Interviewer: A serine at the start of a helix marks this site on a carrier domain-containing protein from Planctomycetaceae.

The target is: MQKTEFLELLDELFDLQPGTVQATDDIQKIPGWGSLSFVGLIALIDEEYGVEISPTQILGSGQVNELITQIQTALTARQAA

Our 88-residue minibinder starts as: SISDRNGKELVRIIDGPIQIDFKELEKQIEEKAKEKKPNAKENAKLMKIHLKRMIETYEKLKKGEGEYLDLVREIGRNFSAFQQLRKN

Backbone model:
């Protein structure tokens, strides 16, 4: 997983200019955050990475970098199995 | 019930249906259909199909039918497809 590619996916999801979302941003304060973008994020993670990150884990991540860490951890665990 | 503002929405997904308003997406379909790009009307038609699927899936979610997270993911996938068509 490349961090910059995920940030670009978030820019697209939130309908923002490329390069707008930063790893230090609070996910729930990103412009465009709401019910549809939240369910879109759940689907995006499943489609792009094939890992199970629960809605609770997403909401508990705070900053984007914490969500990235959770996705990377899940990818490493899946690959080791 | 467990609550904070964004945690309320998640807790409601777990304990009941998420609150989704599709009115903005309906407006975006109408705006897309008015564009002068070659495939604008076709893309607006496809956006409408994805919106219909989102609404139908949302109704199942509200009724508690099927697997809750699978339905949430289906709504999200159709939203992503809708947005790709809108940006075309």
């Amino acid at each position: 997983m490349q961090k910059t590619e995920f940030l670009e996916l978030l820019d697209e999801l939130f309908d923002l200019q490329p390069g707008t979302v930063q790893a230090t941003d609070d996910i729930q304060k990103i412009p465009g955050w709401g019910s549809l973008s939240f369910v879109g994020l759940i689907a995006l993670i499943d489609e792009e990475y094939g890992v199970e990150i629960s809605p609770t884990q997403i909401l508990g991540s705070g900053q984007v970098n914490e969500l990235i860490t959770q996705i990377q951890t899940a990818l490493t665990a899946r690959q080791a199995a | 019930s467990i609550s904070d503002r964004n945690g309320k929405e998640l807790v409601r997904i777990i304990d009941g249906p998420i609150q989704i308003d599709f009115k903005e997406l309906e407006k975006q379909i109408e705006e897309k259909a008015k564009e002068k790009k070659p495939n604008a009307k076709e893309n607006a038609k496809l956006m409408k199909i994805h919106l219909k699927r989102m609404i139908e899936t949302y109704e199942k979610l509200k009724k508690g039918e099927g697997e809750y997270l699978d339905l949430v993911r289906e709504i999200g996938r159709n939203f992503s497809a809708f947005q790709q068509l809108r940006k075309n």

How do they meet?

Designer: Binder helices 1 and 3 cover the target's Ser35 and its hydrophobic neighbors, with arginines and a lysine near the acidic rim. Every structure and binding effect here is computed, not observed.

Interviewer: Would changing the binder's phenylalanine 79 to methionine and arginine 86 to glutamate compromise its hold?

Designer: Yes, severely: no reliable pose is predicted. Phe79 originally rests on the target's Leu36, and Arg86 pairs with its Asp15. Glutamate may repel that aspartate, but the two effects aren't separated.

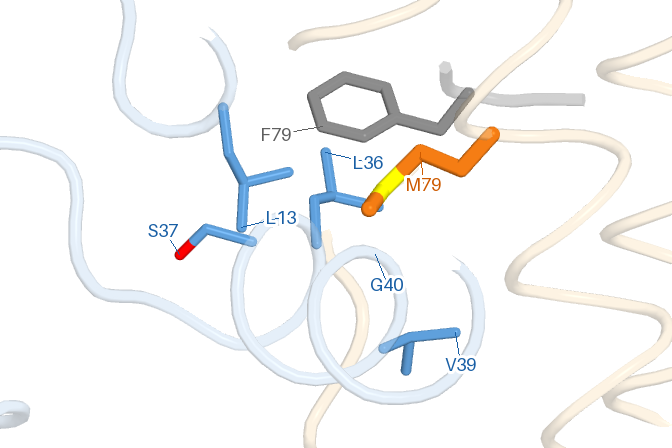
Phenylalanine 79 to methionine near target Leu36, with the old side chain gray, the new orange and target residues blue. Dashes in these pictures mark polar contacts in a single prediction; some don't hold up in repeat predictions, and the text doesn't count them.

Interviewer: Would proline 17 to serine, leucine 46 to glutamate, serine 80 to valine and glutamine 83 to arginine improve our hit?

Designer: Yes, a predicted improvement, and this becomes the incumbent. Where glutamine only brushes the target's Leu13, Arg83 hydrogen-bonds to its backbone and forms a salt bridge with Asp15. Val80 adds a faint touch, while Ser17 and Glu46 make no lasting contact. Arginine plausibly helps, though all four share the credit.

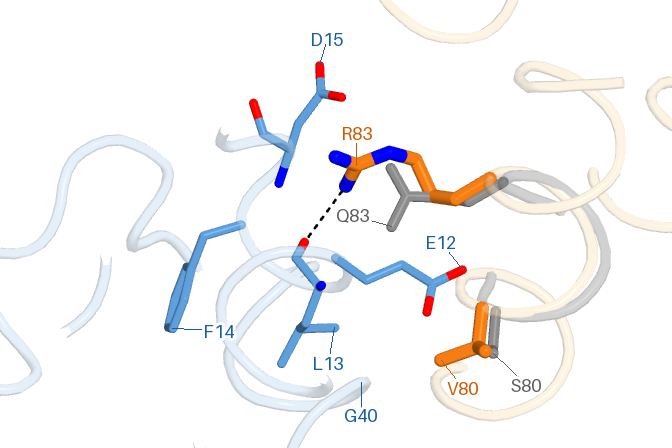
Glutamine 83 to arginine and serine 80 to valine near target Leu13, Asp15 and Gly40.

Interviewer: Glutamate 67 to lysine with glutamate 74 to alanine: keep, cut or indifferent?

Designer: Cut; predicted binding worsens greatly. Neither position engages the target, before or after. The binder's Arg77 loses its salt bridge to target Glu47, but the cause is unclear.

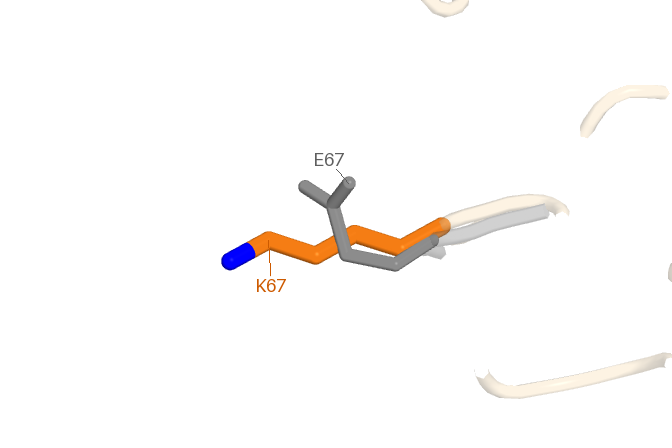
Glutamate 67 to lysine, with no target residue close enough to show.

Interviewer: True or false: leucine 10 to asparagine, leucine 69 to phenylalanine, arginine 73 to methionine and lysine 87 to glutamate change binding very little.

Designer: False; modelled binding deteriorates sharply. The pose shifts, and although Phe69 reaches more of the target, Asn10 loses contact. Met73 cannot keep the salt bridge to target Glu52, and Glu87 puts negative charge beside target Asp15. Poorer charge matching probably contributes.

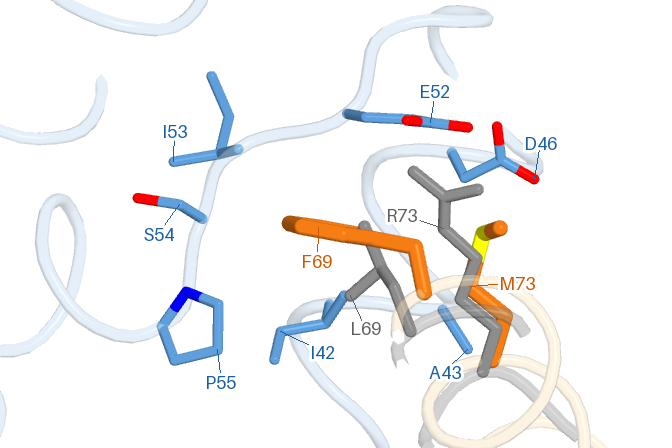
Arginine 73 to methionine and leucine 69 to phenylalanine near target Asp46, Glu52 and Pro55.

Interviewer: Evaluate arginine 77 to lysine with arginine 83 to leucine.

Designer: Predicted affinity decreases. Lys77 only grazes the target's Glu47. Leu83 lies against the target's Leu13 but cannot supply arginine's hydrogen bond or its pairing with Asp15. Two salt bridges are gone.

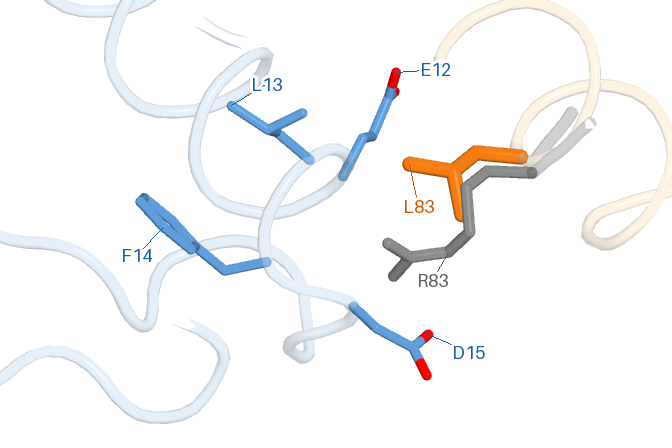
Arginine 83 to leucine beside target Leu13 and Asp15.

Interviewer: With arginine 77 to lysine alone, is the binder less sticky?

Designer: Yes, less sticky in the prediction. Lysine keeps the charge but settles on the target's Ala43, leaving Glu47. In this pose, arginine's longer reach may matter.

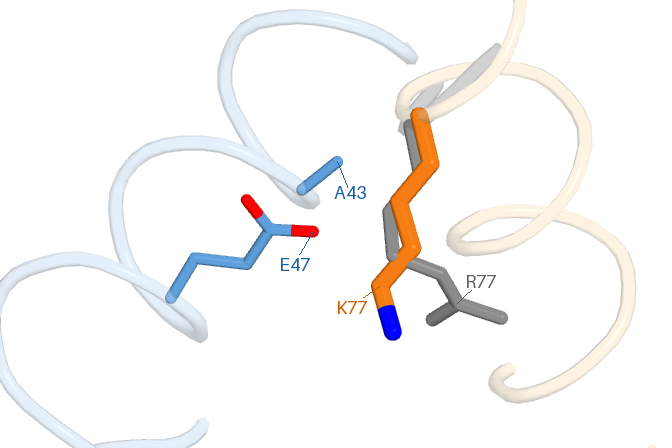
Arginine 77 to lysine near target Ala43 and Glu47.

Interviewer: Would isoleucine 14 to valine, leucine 25 to phenylalanine, glycine 76 to tyrosine and phenylalanine 79 to methionine compromise the hold?

Designer: Unlikely; the predicted hold is about the same, so the incumbent stays. Tyr76 spreads across the target from Leu13 to Glu47, and Val14 skims Ser35 and Phe38. Phe25 and Met79 both keep contact with target Leu36, so methionine is tolerable here. The pose shifts and other contacts drop away, perhaps cancelling the gains.

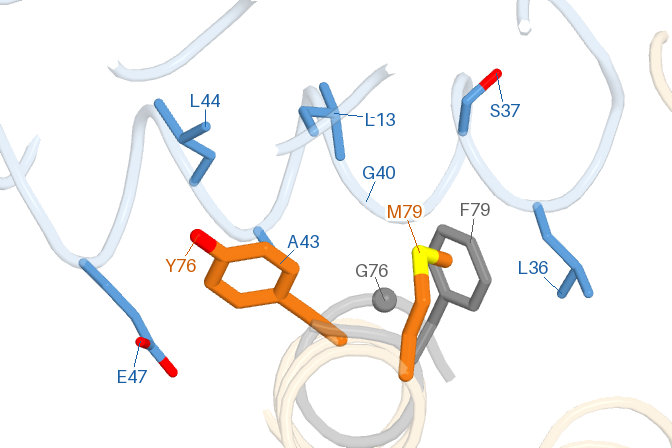
Glycine 76 to tyrosine and phenylalanine 79 to methionine near target Leu36, Gly40 and Ala43.

Interviewer: Would swapping in glycine 76 to alanine and leucine 85 to glycine improve our hit?

Designer: Yes, a large predicted improvement, and we carry both forward. Ala76, like glycine, sits lightly over the target's Val39, Gly40 and Ala43, and position 85 remains out of contact. The pose shifts, bringing binder Ile13 onto target Pro55 and Leu59, and binder Ile18 onto Phe38. Alanine may steady the helix, but neither substitution is tested alone.

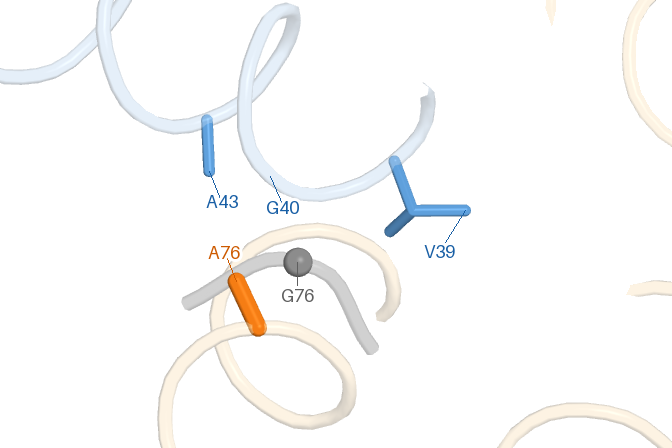
Glycine 76 to alanine opposite target Val39, Gly40 and Ala43.

Interviewer: Your call on isoleucine 20 to lysine?

Designer: Keep; predicted binding improves, giving a new incumbent. Isoleucine packs against the target's Ser35 and Leu36, whereas lysine leaves the interface. Binder Ser17 and Ile18 now hydrogen-bond to Ser35, and Ile14 meets target Phe38. Lysine's preference for water may let helix 1 seat better.

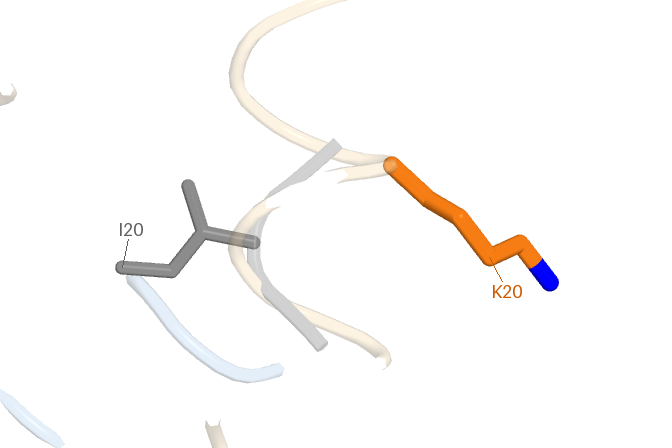
Isoleucine 20 to lysine, with the old binder overlaid on the new pose and no target residue near enough to show.

Interviewer: True or false: leucine 69 to methionine changes binding very little.

Designer: True, as modelled, so leucine stays. Methionine keeps the contacts with target Asp46 and Glu52 and adds Ile42, while binder Val72 loses target Val39. It looks like an even trade.

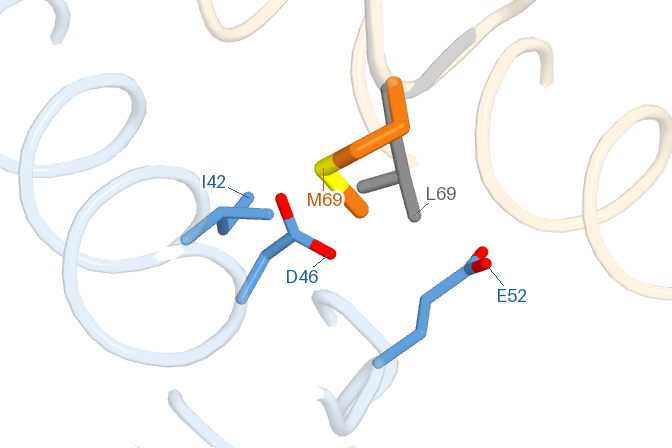
Leucine 69 to methionine beside target Ile42, Asp46 and Glu52.

Interviewer: Evaluate isoleucine 18 to leucine.

Designer: No discernible effect on predicted affinity; we retain isoleucine. The backbone hydrogen bond to target Ser35 disappears, but leucine still covers Ser35 and Leu36, which apparently suffices.

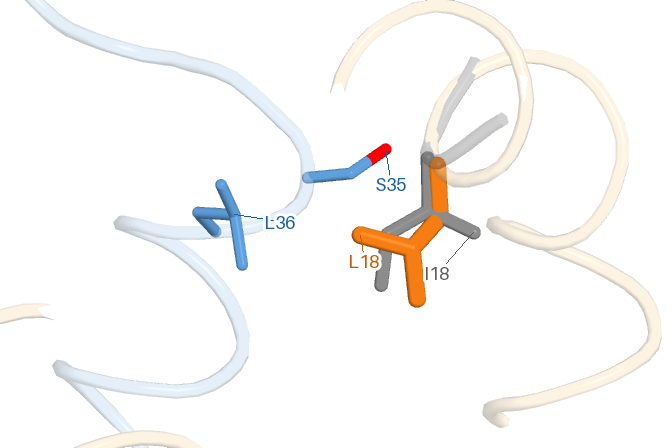
Isoleucine 18 to leucine against target Ser35 and Leu36.

Interviewer: Do serine 3 to histidine, isoleucine 14 to glutamate, tyrosine 68 to lysine and leucine 69 to tyrosine make it less sticky?

Designer: Yes, far less, by prediction. His3 keeps a hydrogen bond to target Glu52, but positions 68 and 69 stop packing there, and binder Asn6 loses its bond to it. Glu14 bonds to target Ser35 yet places a charge against Phe38. Any of these could contribute.

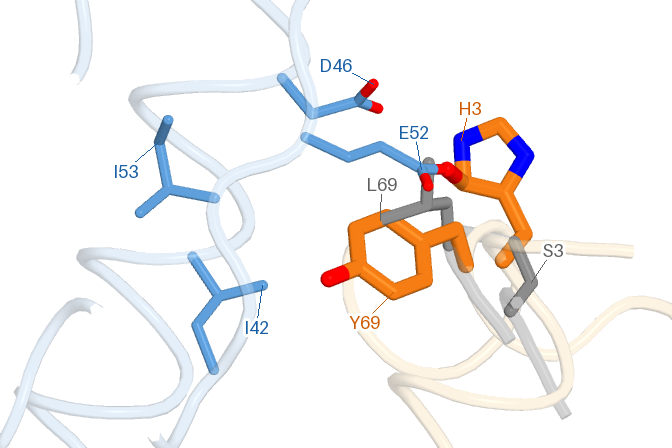
Leucine 69 to tyrosine and serine 3 to histidine near target Ile42, Asp46 and Glu52.

Interviewer: On the present incumbent, would arginine 77 to lysine compromise the hold?

Designer: Unlikely; the predicted hold stays about level, and arginine remains. The salt bridge to target Glu47 vanishes again, so its value seems to depend on the surrounding interface, which has changed since the earlier round.

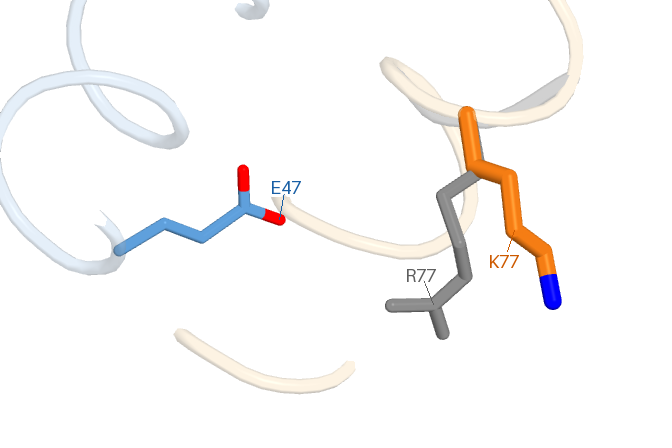
Arginine 77 to lysine near target Glu47.

Interviewer: Would glutamate 9 to asparagine with arginine 73 to phenylalanine improve our hit?

Designer: No, the prediction is a lateral change, which we leave behind. Asn9 gives up hydrogen bonds to target Thr56, Phe73 gives up a salt bridge to target Asp46, and Arg77 loses its own. These exposed polar contacts may add little, since water competes for them.

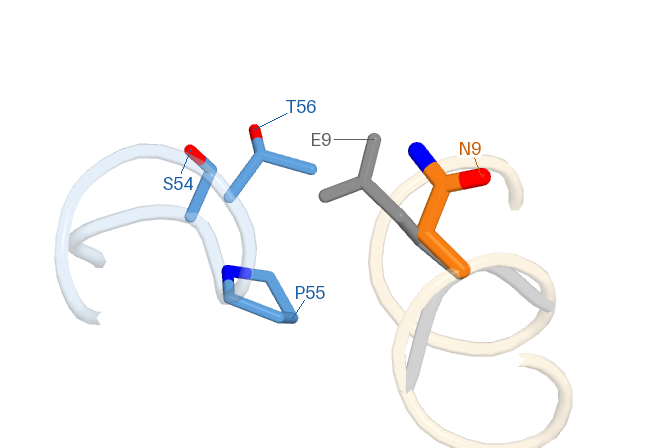
Glutamate 9 to asparagine near target Pro55 and Thr56.

Interviewer: Keep or cut isoleucine 2 to alanine, serine 3 to glycine, leucine 10 to phenylalanine and isoleucine 13 to valine?

Designer: Cut; modelled binding worsens. Ala2 changes little, but Gly3 loses the hydrogen bond to target Glu52. Phe10 adds target Val39, while the shorter Val13 no longer reaches Pro55. Helix 1 may fit less snugly overall.

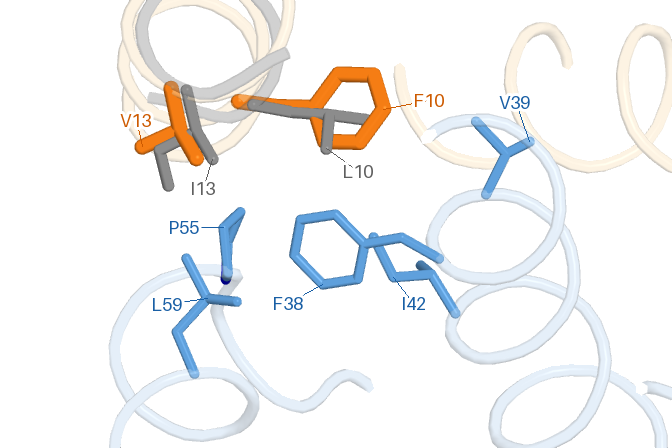
Leucine 10 to phenylalanine and isoleucine 13 to valine near target Phe38, Pro55 and Leu59.

Interviewer: True or false: isoleucine 14 to asparagine with methionine 54 to valine changes binding very little.

Designer: True in the prediction, so the incumbent stands. Asn14 still lies on the target's Ser35 and Phe38 and bonds to Ser35's backbone, perhaps offsetting the bonds lost by binder Ser17 and Ile18. Position 54 only brushes target Leu36 either way.

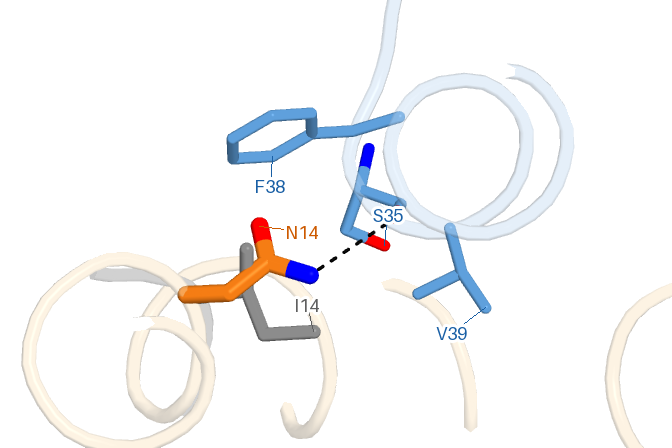
Isoleucine 14 to asparagine beside target Ser35 and Phe38.

Interviewer: Which design comes out best?

Designer: The one from round nine, predicted to bind far better than the start. It carries Ser17, Lys20, Glu46, Ala76, Val80, Arg83 and Gly85.

Its sequence is: SISDRNGKELVRIIDGSIQKDFKELEKQIEEKAKEKKPNAKENAKEMKIHLKRMIETYEKLKKGEGEYLDLVREIARNFVAFRQGRKN

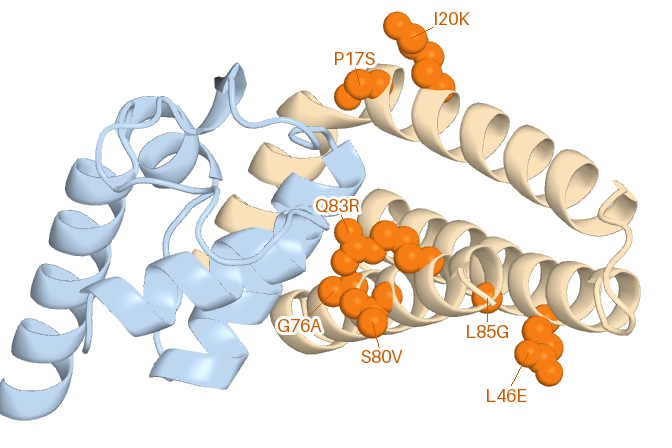
The final complex, with the target pale blue, the binder pale orange and the substituted side chains as orange spheres.

Interviewer: What does this target want from a binder?

Designer: The predictions favor hydrophobic side chains at binder positions 10, 13, 18, 25, 72, 75 and 79, covering the target's Leu36, Phe38, Val39, Ile42, Pro55 and Leu59. They favor hydrogen-bond partners around target Ser35 and Glu52, and positive charge at binder 83, 86 and 87 facing target Asp15. Alanine suits binder 76, lysine beats isoleucine at 20, and the salt bridges from 73 and 77 look dispensable in the final pose.

They argue against acidic residues facing Asp15 or Phe38 and against removing the binder's Glu67 and Glu74 together, though these warnings come from combined substitutions. Extra contacts alone don't reliably improve predicted binding; how the helices sit appears to matter more.